# Nanobody substitutions against a Clostridium single-stranded DNA-binding protein

The target is a single-stranded DNA-binding protein from Clostridium.

Target sequence: MNNVSLIGRITRDLELKDFNDGKGFYTKFTLAINRIQRKDSQPEADFINVLVWNTLAETMCKYLGKGSQIGLTGRLCSSSYIDKDGNKKYSMEVVAEDFKFLDKKKEIV

Starting nanobody, numbered sequentially: QVQLVESGGGLVQVGGSLRLSCVVSGSIFSFNLIGWYRQAPGKRREMVADILDGAAGKYAGSVKGRFTISRDNAKKTSYLQMNNVKPEDTGVYYCRLLTLNSYWGQGTQVTVSS

Folding the sequences together gives this model.
Amino acid sequence: MNNVSLIGRITRDLELKDFNDGKGFYTKFTLAINRIQRKDSQPEADFINVLVWNTLAETMCKYLGKGSQIGLTGRLCSSSYIDKDGNKKYSMEVVAEDFKFLDKKKEIV
Amino acid sequence: QVQLVESGGGLVQVGGSLRLSCVVSGSIFSFNLIGWYRQAPGKRREMVADILDGAAGKYAGSVKGRFTISRDNAKKTSYLQMNNVKPEDTGVYYCRLLTLNSYWGQGTQVTVSS
Repeated sequence: MNNVSLIGRITRDLELKDFNDGKGFYTKFTLAINRIQRKDSQPEADFINVLVWNTLAETMCKYLGKGSQIGLTGRLCSSSYIDKDGNKKYSMEVVAEDFKFLDKKKEIV
Repeated sequence: QVQLVESGGGLVQVGGSLRLSCVVSGSIFSFNLIGWYRQAPGKRREMVADILDGAAGKYAGSVKGRFTISRDNAKKTSYLQMNNVKPEDTGVYYCRLLTLNSYWGQGTQVTVSS
């Protein structure tokens, strides 16, 4: 079982990027997730990196931006790469599978 | 199993109006993004309109101002109101639900006659 459920706010404007000569799309962003705040504590948040692929990325870039509040489900995924010094590095990301827009601001027709 | 059923297609005269419905049934993860696509013979399926839960609908430029997408979450239904139809609106109209998976309906034919 590999499943992550998050509620948070998008921390910057989204950018849709292509790969494979325009045959695929992705976006990456950081989600700010507020921790439970006690009355005499400083506000705290977790910052979680999110990767979104293809049609879901296009949809999120179409509808969402900096400050959007979303619910998100996905998988926690690790990856590795070799840096310019030849060292193997690891990173963790949530790969999004679905989202729900939680900021309800209606436009008047 | 998840099913999407379009209805309301048919013959309509140029300048006329038609309302399409898409009912989603079965066990779904969420009724989040629902949209309408169309395909004319020999052409690629193209987006017409979609609507994210909680947001205003978004439209292809060719239908903006003429078509209106709406949704009824309690009925798991989307509507496409087509006004001032043109010959180029002729095609098979499909609804699509994007959630954990992408689900498509079987399509409903819209034919605009002069």

All structures and effects on binding are computed rather than measured, and may be mistaken.

## The CDR2 loop

The first design makes the substitution I51S in the binder's CDR2. The starting nanobody, its parent, has no reliable placement on the target, so the contacts of I51 are unknown. With I51S in place, the binder is predicted to underperform the parent. It too lacks a dependable pose, leaving the loss unexplained.

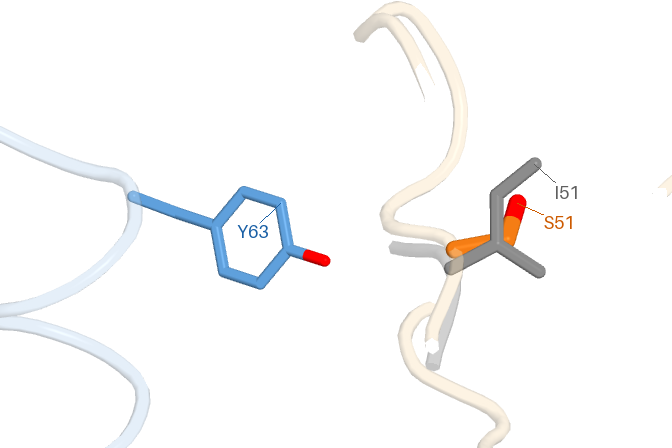
I51S is shown near target Y63, with the old side chain gray, the new one orange and the target blue. In every panel, a dashed line is a polar contact in that particular model; a bond that most other predictions lack is treated as absent in the text.

L52F enlarges the neighboring leucine, whose partners are also unknown. Carrying L52F, the binder is expected to bind worse than the parent. Its position remains too uncertain to assign contacts to the ring.

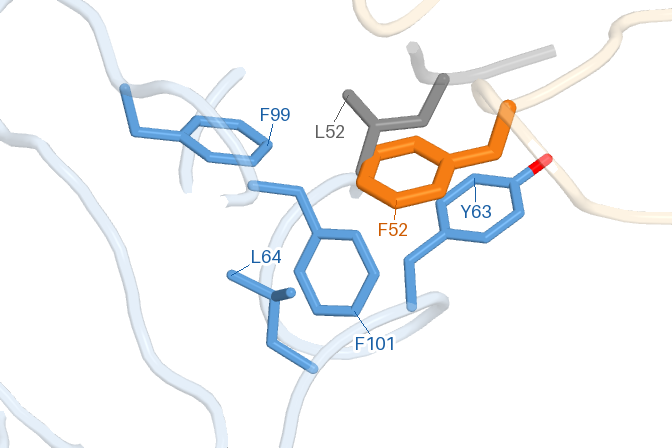
L52F is shown with target Y63, L64, F99 and F101.

D50L replaces an acidic CDR2 residue with a hydrophobic one of similar shape. The D50L variant loses predicted affinity. Neither version docks convincingly enough to suggest why.

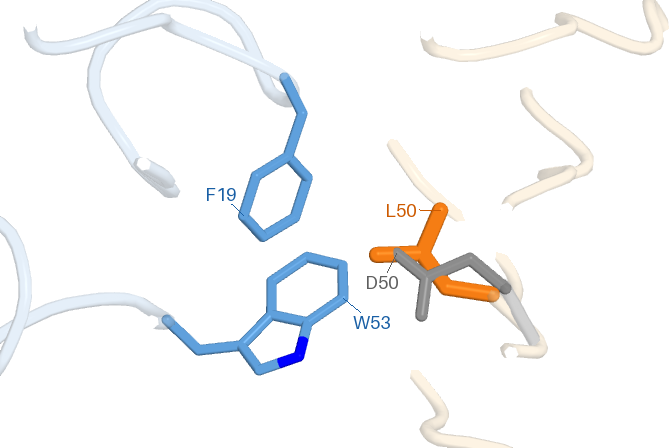
D50L is shown with target F19 and W53, with the old binder laid onto the new pose.

D50A trims the same aspartate to a methyl group. On this binder, D50A takes computed binding down relative to the parent, again without a settled pose. Both replacements remove the carboxylate, which suggests that it is useful.

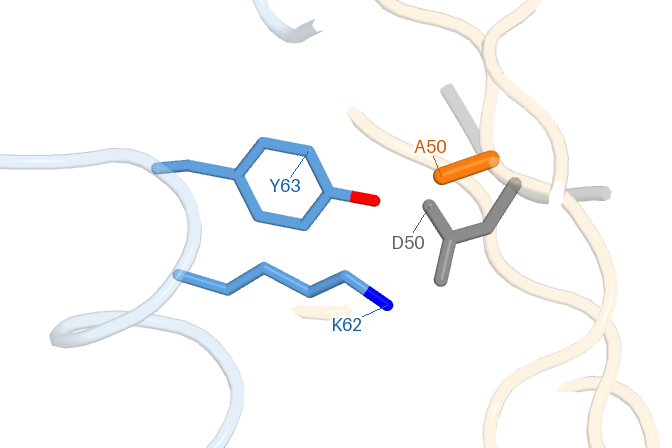
D50A is shown with target K62 and Y63.

The next design pairs D50F with L100Y in CDR3, where contacts are likewise undefined. Given both, the binder will likely bind the target worse. No trustworthy pose emerges, and the two effects cannot be separated. The starting sequence remains the parent.

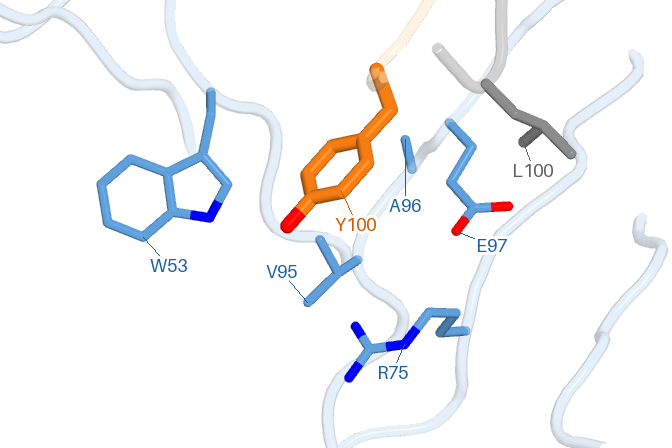
L100Y is shown with target W53, R75, V95, A96 and E97, with the old binder laid onto the new pose.

## The CDR3 loop

L98R puts a long, positively charged side chain in place of a CDR3 leucine with no established partners. Predicted binding after L98R is improved, and this design becomes the parent. The binder now has a defined pose, in which R98 rests against target T55 and forms a salt bridge with target E58. Pairing with this acidic helix residue plausibly helps fix the binder's orientation, something leucine cannot offer.

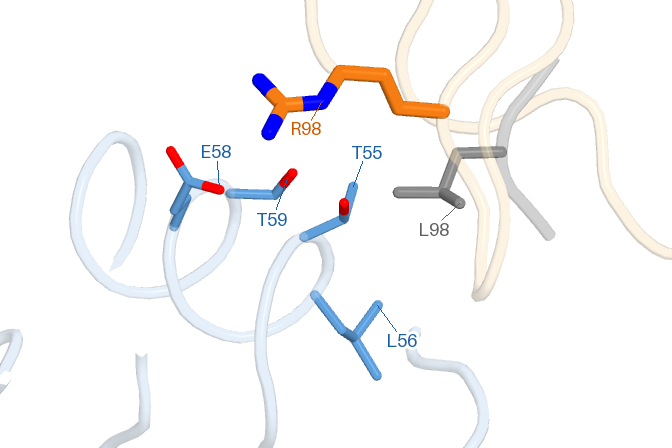
L98R is shown with target T55, L56, E58 and T59.

T99Y alters the adjacent threonine, which only grazes target T55 and L56. With T99Y in place, the binder underperforms the parent in the prediction. The tyrosine lies against target D98 on the strand instead, and may be too bulky for the site beside the helix.

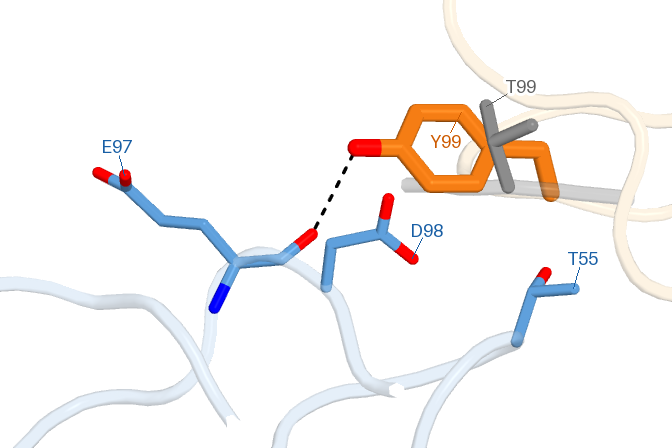
T99Y is shown with target T55, E97 and D98.

## CDR2 and the neighboring loops

A55L enlarges a CDR2 alanine that sits against target Y63 and F101. Carrying A55L, the binder is predicted to bind worse than the parent. Leucine keeps both aromatic partners, but binder L52 loses its packing against target F101. The larger side chain may crowd out its neighbor.

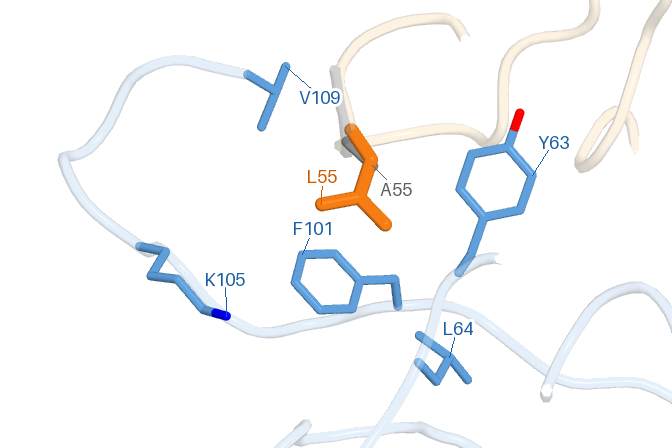
A55L is shown with target Y63, L64, F101, K105 and V109.

G54Y in CDR2 comes together with S102L in CDR3. In the parent, G54 makes a backbone-to-backbone hydrogen bond with target K105, and S102 lightly touches target T55. The double variant loses much of its predicted affinity and has no reliable pose. Glycine may permit a backbone shape that tyrosine resists, but either substitution could be responsible.

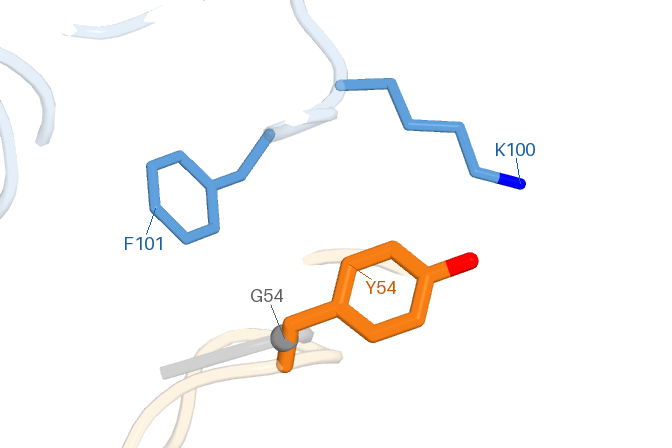
G54Y is shown with target K100 and F101.

K58S shortens a CDR2 lysine that lies against target K62 and Y63. On this binder, K58S sends modelled binding far below that of the parent. The placement becomes uncertain, perhaps because serine cannot replace the packing surface of lysine's long hydrocarbon stem.

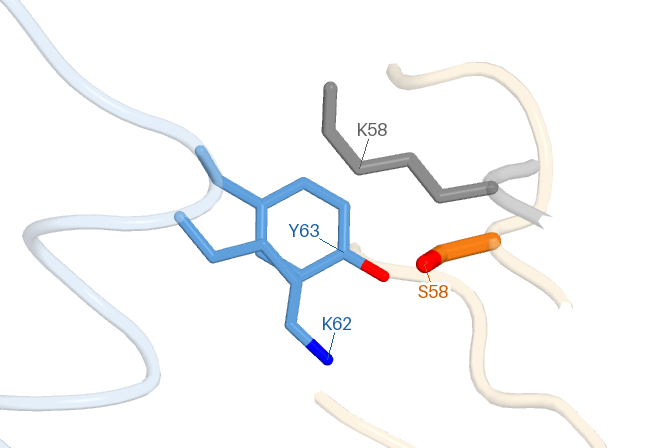
K58S is shown with target K62 and Y63.

N32L in CDR1 is combined with D53E in CDR2. Binder N32 hydrogen-bonds to the backbone of target F99, while D53 just brushes target F101. Given both substitutions, the binder is expected to bind far better, and they join L98R in the parent.

L32 now packs against target F99, and E53 makes only glancing contact with target K100 and F101. Elsewhere, binder F29 gains contact with target E97. Binder R98 trades its packing on target T55 for a hydrogen bond and presses against target E58, while binder I51 loses a backbone hydrogen bond to target Y63. Matching leucine to an aromatic ring is the more evident explanation, although no design separates the two substitutions.

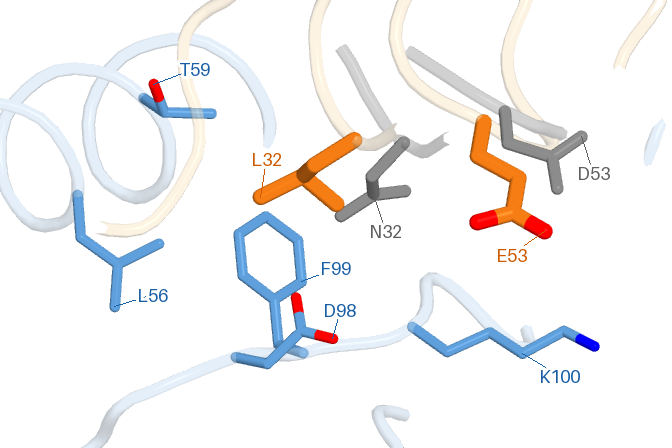
N32L and D53E are shown with target L56, T59, D98, F99 and K100.

## CDR3 and CDR2 along the target helix

T99N revisits the CDR3 threonine at the edge of target T55 and L56. Computed binding after T99N is improved, and the substitution is carried forward. Asparagine touches the same two residues just as lightly, and binder R98 loses its packing against target E58 while keeping the salt bridge. These contacts do not explain the gain.

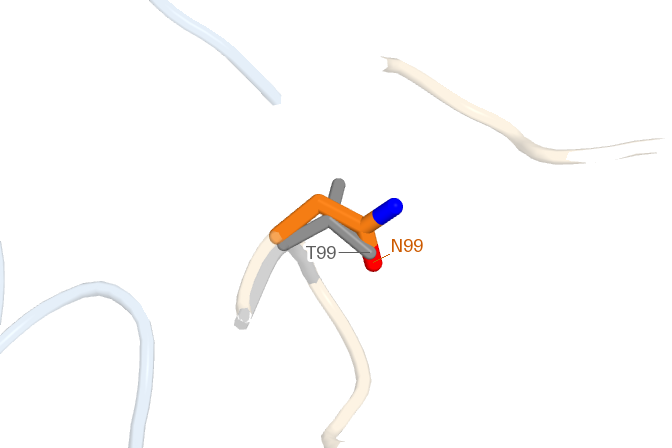
T99N is shown with no target residue close enough to be drawn.

N99K replaces that asparagine, still on the fringe of target T55 and L56, with a longer, charged residue. With N99K in place, the binder is predicted to fall far short of the parent, and its pose is no longer dependable. Taken with T99Y, this suggests that the position prefers a compact, neutral side chain.

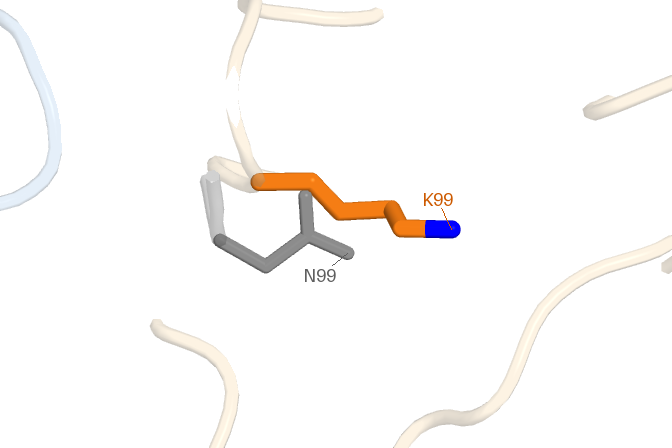
N99K is shown laid onto the earlier design's pose, with no target residue close enough to be drawn.

I51F in CDR2 is paired with L100R in CDR3. In this parent, I51 again shows its backbone hydrogen bond to target Y63, and L100 leans on target E97. Carrying both substitutions, the binder is expected to bind far worse, and it cannot be placed with confidence. Arginine might seem a natural partner for target E97, but the pair shows no such benefit. Either larger side chain could disturb its loop.

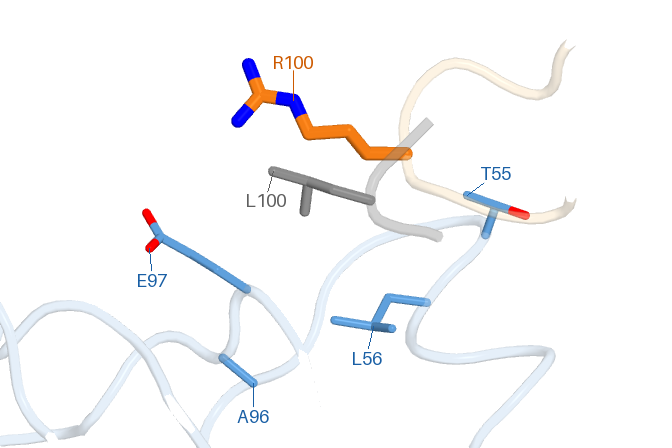
L100R is shown laid onto the earlier design's pose, with target T55, L56, A96 and E97.

K58F puts an aromatic ring in place of the CDR2 lysine that contacts target K62 and Y63. The K58F variant suffers a large loss of predicted affinity and has no settled pose. Since serine also fares badly here, the site may need both the reach and the flexibility of lysine, or possibly its charge.

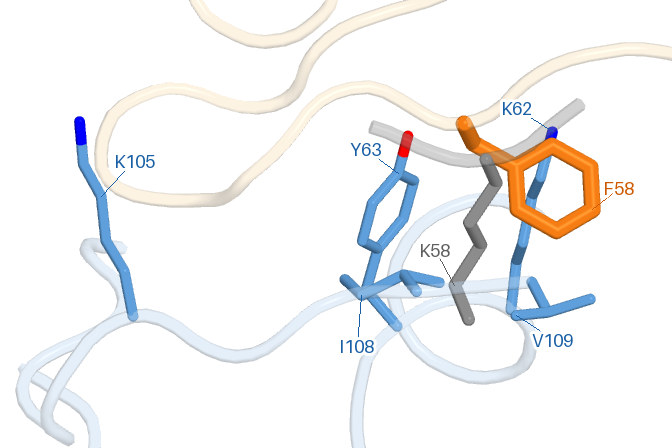
K58F is shown with target K62, Y63, K105, I108 and V109.

S102K changes the CDR3 serine that skims target T55. On this binder, S102K takes computed binding sharply down from the parent, leaving no reliable contacts to inspect. Both designs that enlarge this serine lose heavily, so space may be limited, although only this one isolates the position.

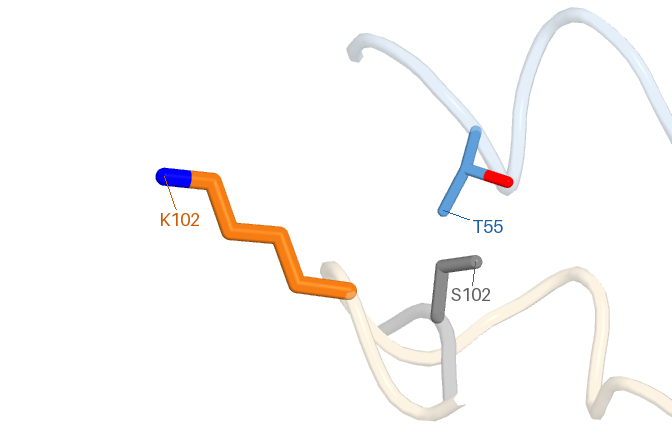
S102K is shown laid onto the earlier design's pose, with target T55.

N101D adds a negative charge at a CDR3 asparagine in marginal contact with target T55. Given N101D, the binder is predicted to bind about the same, and the parent is retained. Aspartate keeps the same faint contact, suggesting that this peripheral site tolerates an acid of similar shape.

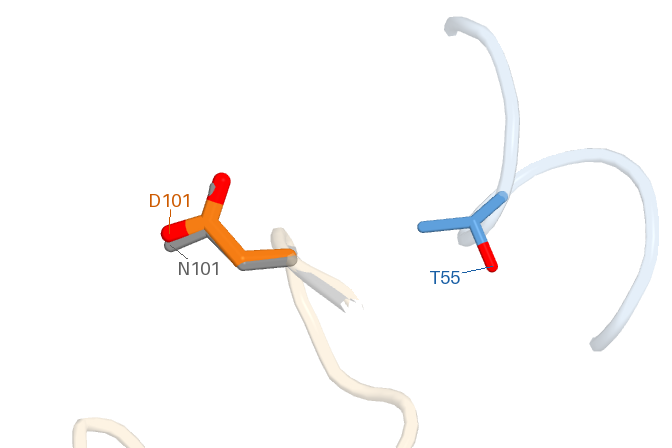
N101D is shown with target T55.

## The assembled interface

The best design carries N32L, D53E, L98R and T99N. It is predicted to bind far better than the starting nanobody, and its interface is modelled with confidence.

Final sequence: QVQLVESGGGLVQVGGSLRLSCVVSGSIFSFLLIGWYRQAPGKRREMVADILEGAAGKYAGSVKGRFTISRDNAKKTSYLQMNNVKPEDTGVYYCRLRNLNSYWGQGTQVTVSS

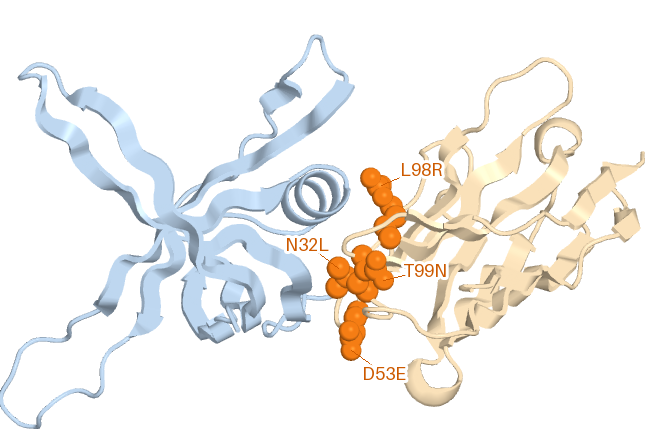
The final complex is shown with the target pale blue, the binder pale orange and the side chains that differ from the start as orange spheres.

The predictions favor a binder that complements the charges on the target helix and covers the nearby aromatic residues. On the helix, binder R98 forms a salt bridge with target E58 and a hydrogen bond with target T55. Binder D50 supplies the opposite charge for target K62 and also hydrogen-bonds to target Y63. A long, flexible lysine at binder position 58 packs against those same two residues.

For the target's aromatic rings, the predictions favor modest aliphatic side chains. Binder L32 meets target F99, binder L33 meets target Y63 and nearby T59, and binder L52 spans target Y63, F99 and F101, with a small alanine beside it at position 55. Along the target's acidic strand residues, binder F29 packs against E97 and D98, binder L100 rests on E97, and binder S30 hydrogen-bonds to D98. The roles of binder F29, S30 and L33 rest on the modelled structure alone.

The predictions disfavor nonpolar replacements for binder D50, serine at 51, extra bulk at 52 or 55, and a short or aromatic residue at 58. In CDR3 they favor compact polar residues: asparagine at 99, asparagine or aspartate at 101, and serine at 102. Lysine at 99 or 102 carries a large predicted cost, even though the residues it replaces hardly contact the target.